# Minibinder variants against glycine cleavage system H protein

The target was the glycine cleavage system H protein from Ceratobasidiaceae.

Target sequence: MFRSLYSSVRVASPLLRTHVSPRSALFARTIVTKRYTKEHEWISYDSETKLGTISITDYAQRQLGDVVFVELHPKGTKVEAGDSIGAVESVKAASDIYAPVTGTIKELNSTLEGKPSLLNSSPETDGWLCKIELSDPSQIEGLLKEDEYTKFCENETSS

Starting binder sequence: SLPERLVRAFREVVDRYRLSREAVIALAIATYKAVDAEVEKEYPDMTANFKRAKPYPREIFRIVREYLEANQ

Folding the sequences together gives this model.
Amino acid sequence: MFRSLYSSVRVASPLLRTHVSPRSALFARTIVTKRYTKEHEWISYDSETKLGTISITDYAQRQLGDVVFVELHPKGTKVEAGDSIGAVESVKAASDIYAPVTGTIKELNSTLEGKPSLLNSSPETDGWLCKIELSDPSQIEGLLKEDEYTKFCENETSS
Amino acid sequence: SLPERLVRAFREVVDRYRLSREAVIALAIATYKAVDAEVEKEYPDMTANFKRAKPYPREIFRIVREYLEANQ
Repeated sequence: MFRSLYSSVRVASPLLRTHVSPRSALFARTIVTKRYTKEHEWISYDSETKLGTISITDYAQRQLGDVVFVELHPKGTKVEAGDSIGAVESVKAASDIYAPVTGTIKELNSTLEGKPSLLNSSPETDGWLCKIELSDPSQIEGLLKEDEYTKFCENETSS
Repeated sequence: SLPERLVRAFREVVDRYRLSREAVIALAIATYKAVDAEVEKEYPDMTANFKRAKPYPREIFRIVREYLEANQ
């Protein structure tokens, strides 16, 4: 079994802190960098843990429509930037998912097995696909920033 | 191969019966689970298993999309 989509094993939740402690300098030392690809993936890189959280963008899920199936490489797979790491199937289209960075898949979002529609409802939050431990964090700098991605999408729709 | 026969059987059911949207999607997922189990038996290495199983979801869900379009 190379995908965890049929597994009920809960991935240990990272401590996601939505609250901000006022005026704490300690939060300024944690850097989370969000970047995008032309293949309509996002990555949120946490420099403290060296983990990148990855999924499809809100733009991508709008183009796909209702997502019914997600397939991913299993935990432990080593990938290079640009490698296929899985696919998303919807009622009207399919999309391959490509690794934005080189590294090792450390976690899969097991919730997607029972609720692939999470990619539609929360594509950039709860609908994360996997977490990759980056072997080369400098690759983050080569990815699109949000404003660059927004312009890319605008040009794609006007073509 | 057994994976190919499973996908062909799925297509035959879809061609023969009138299925609701929910039913065809559920059958597609069940078909994929059966295919994945068969590929895993032959290719227990995670990378080889993934590579050998990769084309089947695309074909299965292409059949689903064709069916939904034809019966809408």

All structures described here were predicted by computer, and each mutation's effect was calculated from the modelled interface rather than measured.

## Phe50Leu

The first variant put leucine in place of binder Phe50, a helix 3 residue that rested against target Glu71, Leu72 and His73. Relative to the starting design, which served as the baseline, this was a large predicted loss. The binder could no longer be placed reliably on the target. Leucine is hydrophobic too, but its short, branched side chain may have covered this patch poorly.

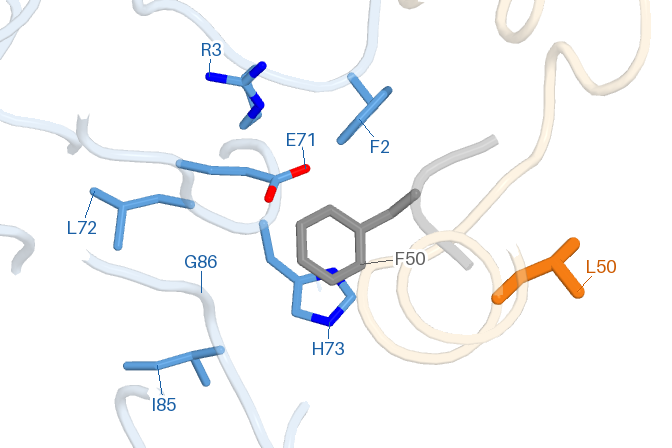
Phe50Leu laid onto the baseline's pose, with the old side chain gray, the new one orange and target residues, including Glu71, Leu72 and His73, blue. Each close-up shows one of several predicted models, with close polar atoms joined by dashes; some don't hold up in repeat predictions, and the text doesn't count them.

## Phe50His

Histidine at the same binder position offered a different ring to target Glu71, Leu72 and His73. It was predicted to destabilize the complex severely, and the binding mode became uncertain. A flat ring alone was apparently insufficient, perhaps because histidine is smaller and more polar than phenylalanine. Phe50 stayed.

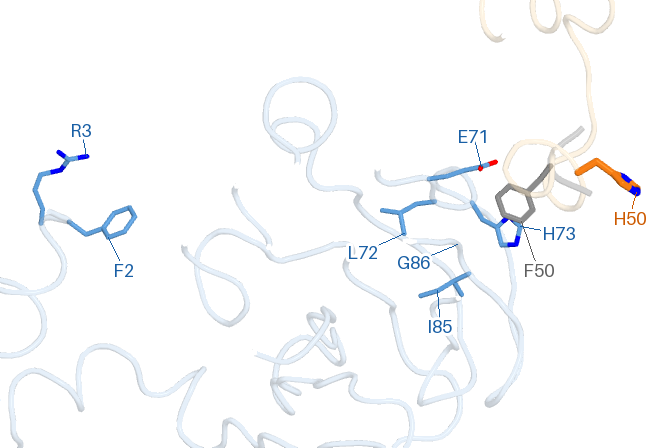
Phe50His near target Glu71, Leu72, His73 and Ile85.

## Lys33Ala

Binder Lys33, in helix 2, had no consistent contact with the target and was shortened to alanine. A large predicted loss followed, with no dependable model of the complex, so lysine was retained. The contacts did not explain this result, although an indirect effect on the binder's charge or structure was possible.

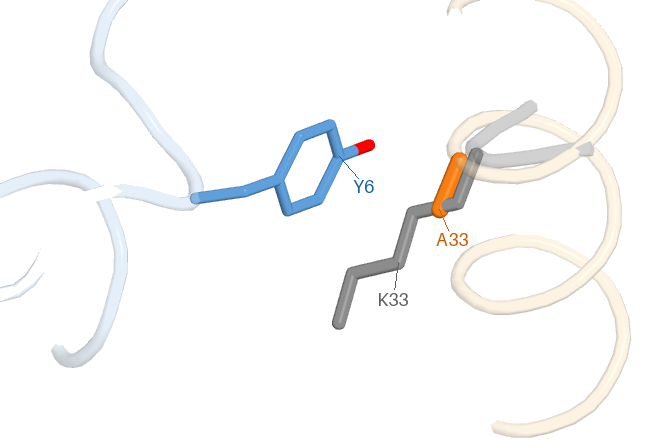
Lys33Ala overlaid on the baseline's pose, with target Tyr6.

## Tyr32Met

Methionine replaced binder Tyr32, which reached from helix 2 to lie against target Phe69 and hydrogen-bond with target Glu71. The mutation was predicted to destabilize the complex greatly and was dropped. No clear docking arrangement emerged. Methionine has neither the ring nor the hydroxyl, and this baseline may have depended on the polar link between helix 2 and Glu71.

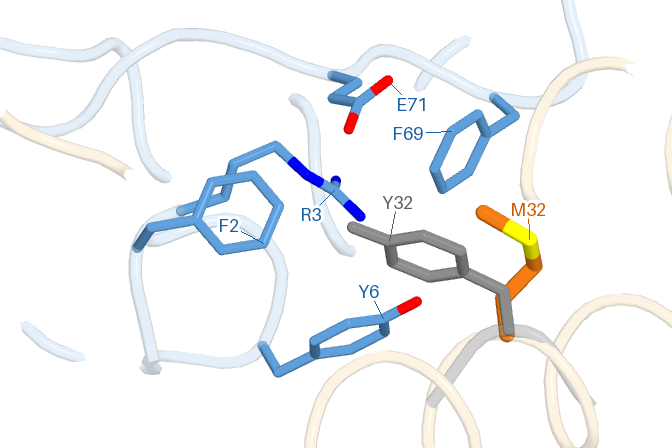
Tyr32Met superimposed on the baseline's pose, near target Phe69 and Glu71.

## Met46Pro

Binder Met46, early in helix 3, only grazed target Pro74 and was changed to proline. This was predicted to stabilize the complex, and the variant became the baseline. Pro46 now sat against target Pro74, pairing two compact nonpolar rings. Proline is often tolerated in the first turn of a helix, and its restricted backbone may also have helped hold the contact in place.

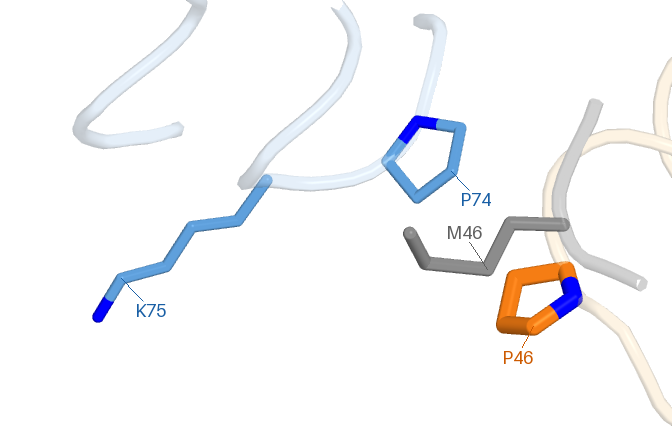
Met46Pro beside target Pro74 and Lys75.

## Phe61Leu

On the Pro46 baseline, leucine replaced binder Phe61, whose ring extended from helix 3 to target Val68, Phe69 and Glu89. The predicted loss was large, and the binder had no well-defined position on the target. Leucine probably lacked the breadth to cover the two hydrophobic residues along with the aliphatic part of the glutamate. Phe61 was kept.

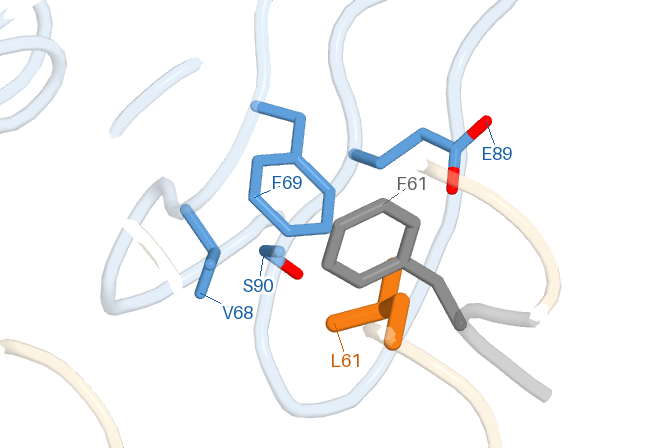
Phe61Leu among target Val68, Phe69, Glu89 and Ser90.

## Arg58Lys

Binder Arg58 in helix 3 formed salt bridges with target Glu89 and Asp96 while lying along Glu89 and Ala94. Exchanging it for lysine preserved the positive charge. The exchange was predicted to destabilize the complex strongly and was not adopted. Lys58 kept the bridge to Asp96 but lost the contacts with Glu89 and Ala94. Arginine's broad guanidinium group could apparently span both carboxylates in a way that a single amino group could not.

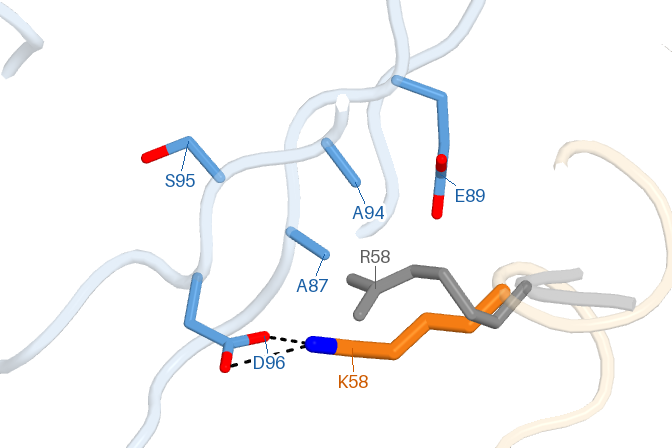
Arg58Lys with target Glu89, Ala94 and Asp96.

## Phe61Tyr

This variant added a hydroxyl to the binder's Phe61 ring, which touched target Val68, Phe69 and Glu89. It brought a large predicted loss and left the baseline unchanged. The modelled complex was too uncertain to show a cause. The hydroxyl may have crowded a close-fitting site or been buried without a suitable hydrogen-bond partner.

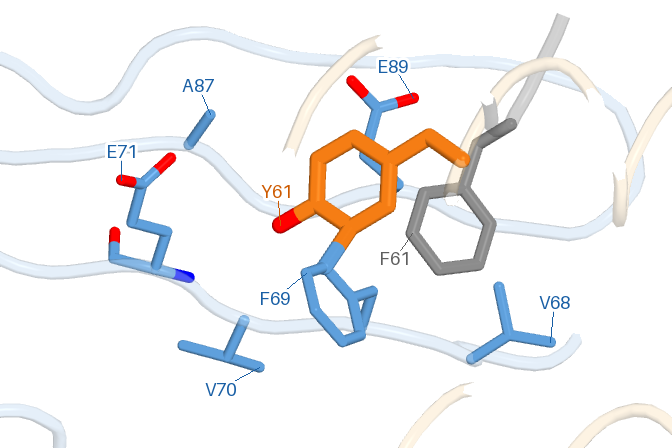
Phe61Tyr near target Val68, Phe69, Glu71 and Glu89.

## Arg58Tyr

Tyrosine was tried in place of binder Arg58, the salt-bridge partner of target Glu89 and Asp96. The complex was predicted to be much less stable, and no reliable orientation was found for the binder. Tyrosine can donate a hydrogen bond, but a neutral ring was probably a poor substitute for a charged group shared between two acids. Arg58 remained.

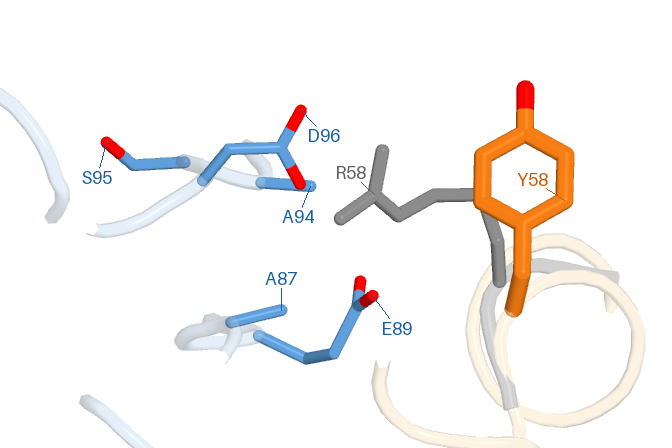
Arg58Tyr laid onto the baseline's pose, with target Glu89, Ala94 and Asp96.

## Arg58Ile

The next mutation placed isoleucine where binder Arg58 met target Glu89, Ala94 and Asp96. The result was a large predicted loss with an unresolved binding mode, and the variant was set aside. A short hydrocarbon side chain cannot form salt bridges, so it likely left this acidic patch without an adequate partner.

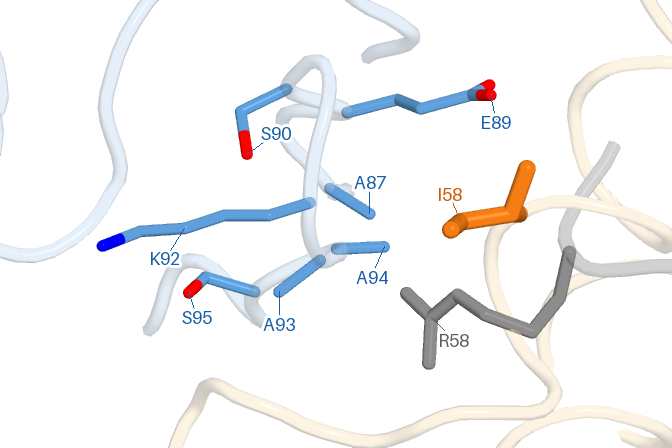
Arg58Ile near target Ala87, Glu89 and Ala94.

## Arg65Gln

Glutamine replaced binder Arg65, late in helix 3. The arginine formed a salt bridge with target Glu89, hydrogen-bonded to the backbone of Ser90 and Ala93, and lay across the target loop of Val91, Lys92 and Ala93. The mutation was predicted to destabilize the complex sharply and was discarded. Its contacts could not be assigned with confidence, but the shorter, neutral glutamine probably could not engage the acid and the loop together.

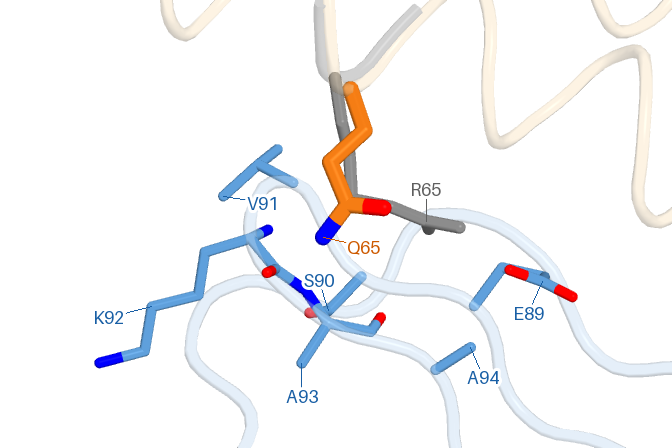
Arg65Gln overlaid on the baseline's pose, beside target Glu89 through Ala94.

## Asp36Lys

Binder Asp36 in helix 2 made no lasting contact with the target, and mutation to lysine reversed its charge. The predicted gain was large, so Lys36 joined Pro46 in the baseline. The lysine formed a salt bridge with target Glu71. Elsewhere, binder Phe50 gained contact with target Pro74, and binder Lys51 with target His73. Replacing a possible repulsion with an attraction may have seated this end of the binder more closely.

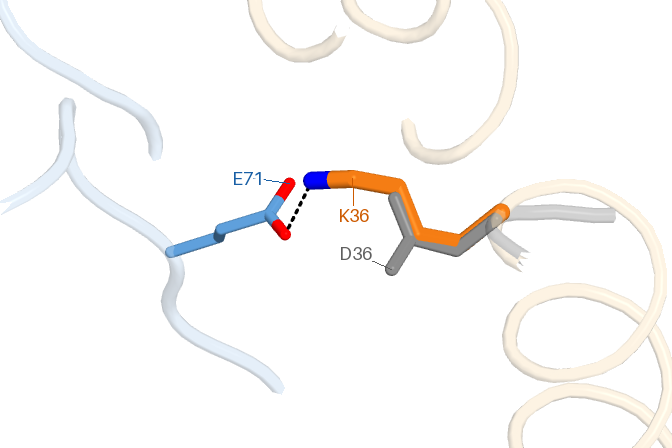
Asp36Lys with target Glu71.

## Phe50Met

In the Pro46/Lys36 baseline, binder Phe50 covered target Glu71, Leu72, His73 and Pro74. Changing it to methionine was predicted to destabilize the complex, and phenylalanine was kept. Met50 still reached Glu71, Leu72 and His73 but not Pro74. Binder Lys51 also lost its contact with target His73, and binder Lys54 its hydrogen bond to target Ser84. A flexible chain seemed to support the surrounding interface less well than the rigid ring.

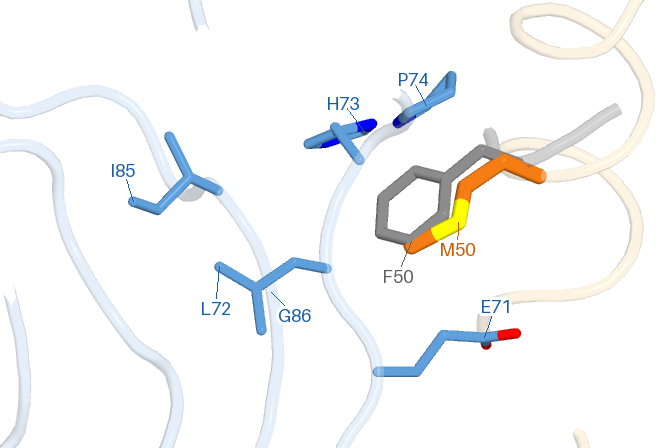
Phe50Met beside target Glu71, Leu72, His73 and Pro74.

## Lys33Tyr

Binder Lys33, still without a regular partner on the target, was changed to tyrosine. This gave a predicted loss and was not carried forward. Tyr33 made no persistent contact either, so the interface offered no direct explanation. Both alanine and tyrosine removed a positive charge, which might have mattered near an acidic target surface.

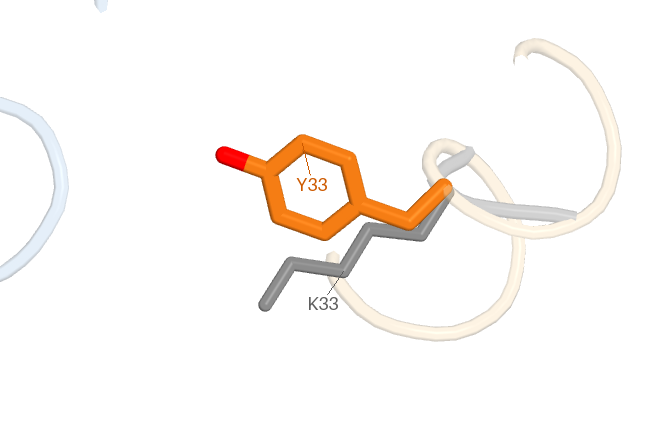
Lys33Tyr, with no target residue near enough to be drawn.

## Tyr32Val

Valine replaced binder Tyr32, which now leaned on target Phe69 and Glu71 and hydrogen-bonded to the latter. Predicted stability was about the same, and the baseline kept tyrosine. Val32 touched only Phe69. With binder Lys36 engaging Glu71, the tyrosine's hydrogen bond may have become dispensable. However, methionine and valine were tried on different baselines, so the effect of the side chain could not be separated from that of its background.

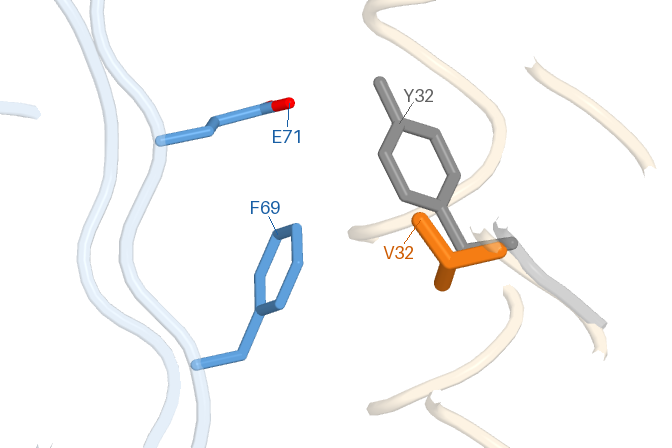
Tyr32Val with target Phe69 and Glu71.

## Arg58Leu

Leucine was substituted for binder Arg58, which still bridged target Glu89 and Asp96 and touched Ala94. A large predicted loss ruled the variant out. Leu58 merely brushed Glu89, and both salt bridges were gone. Together with the lysine, tyrosine and isoleucine results, this suggested that the site depended on arginine's combination of charge, reach and shape.

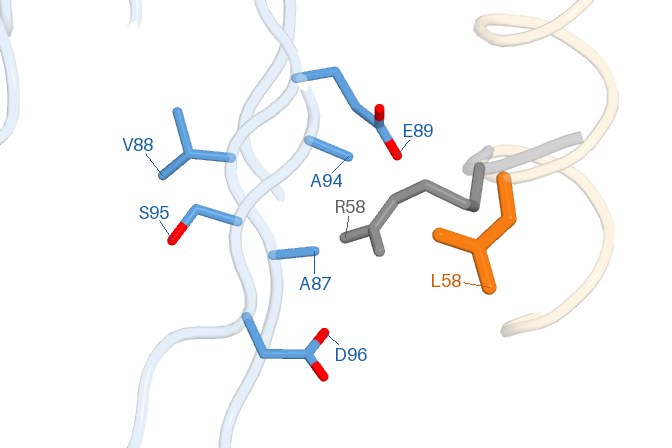
Arg58Leu near target Glu89, Ala94 and Asp96.

## Lys54Gln

Binder Lys54 in helix 3, a hydrogen-bond donor to target Ser84, became glutamine. The prediction showed no appreciable change, and Lys54 stayed in the baseline. Gln54 made only a glancing contact with Ser84, which suggested that the original hydrogen bond contributed little, perhaps because water could readily replace it.

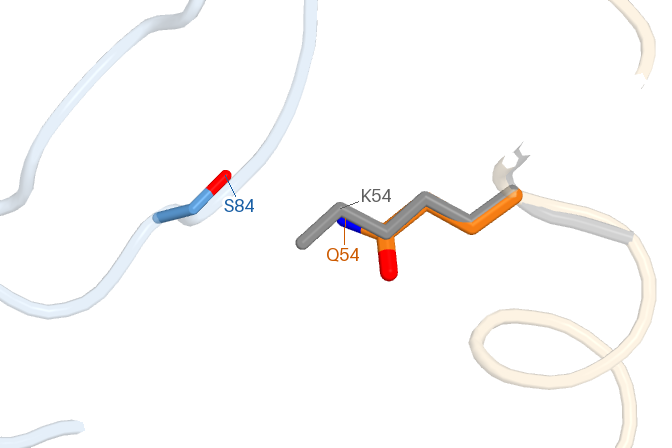
Lys54Gln beside target Ser84.

## Lys51Arg

Arginine took the place of binder Lys51, which rested against target His73 from helix 3. The mutation was predicted to be essentially neutral and was not taken forward. Arg51 kept the His73 contact, so either long, basic side chain appeared adequate there.

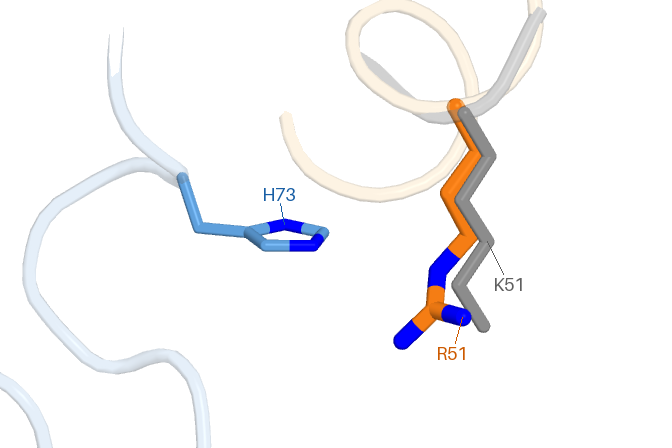
Lys51Arg beside target His73.

## Arg65Thr

Threonine replaced binder Arg65, which paired with target Glu89 and held the stretch from Ser90 to Ala93. This was predicted to destabilize the complex greatly, and arginine was retained. The binder's placement became unreliable. Like glutamine, threonine is polar but uncharged, and it was probably much too short to reproduce the arginine's network.

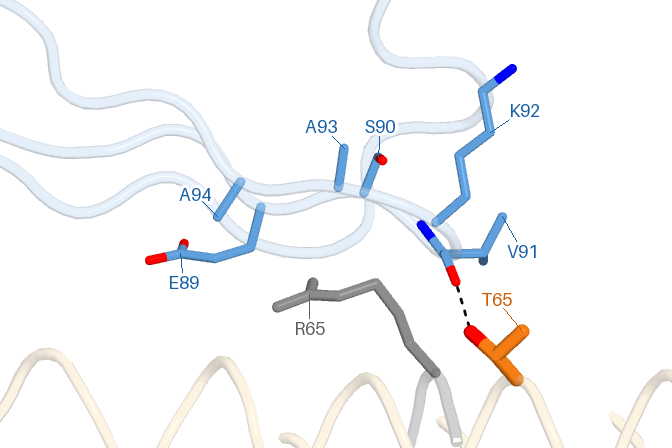
Arg65Thr near target Glu89 through Ala94.

## Met46Pro/Asp36Lys

The best design overall carried Met46Pro/Asp36Lys. It showed a large predicted gain over the start, and its interface was modelled with confidence.

Final binder sequence: SLPERLVRAFREVVDRYRLSREAVIALAIATYKAVKAEVEKEYPDPTANFKRAKPYPREIFRIVREYLEANQ

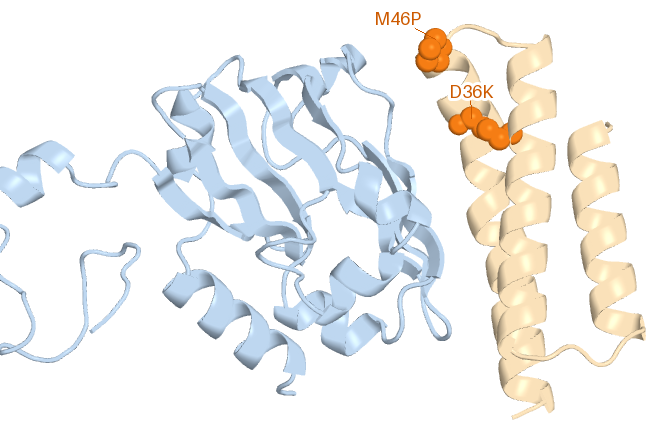
The whole final complex, with the target pale blue, the binder pale orange and the Met46Pro/Asp36Lys side chains as orange spheres.

The predictions favored a binder that met the target's acids with well-placed positive charges. That meant arginine at binder position 58 to span target Glu89 and Asp96, arginine at 65 to join Glu89 to the neighboring loop backbone, and lysine rather than aspartate at 36, opposite target Glu71. Binder Arg21 also paired with target Asp66 in the final model, though it was never varied.

For packing, the predictions favored phenylalanine at binder position 50, over target Glu71 to Pro74, and at 61, over target Val68 and Phe69, along with proline at 46 against target Pro74. Binder Ile25, Pro57 and Leu68 added untested nonpolar contacts with target Val68, Phe69 and Val91, respectively. With Pro46 and Lys36 present, the binder tolerated valine at 32, arginine at 51 or glutamine at 54.

The changes to avoid, by these predictions, were aliphatic or more polar replacements for either interface phenylalanine, neutral residues at 58 or 65, and even lysine at 58. Methionine at 32 was disfavored in the starting background, and binder Lys33 was best left in place despite having no steady partner on the target.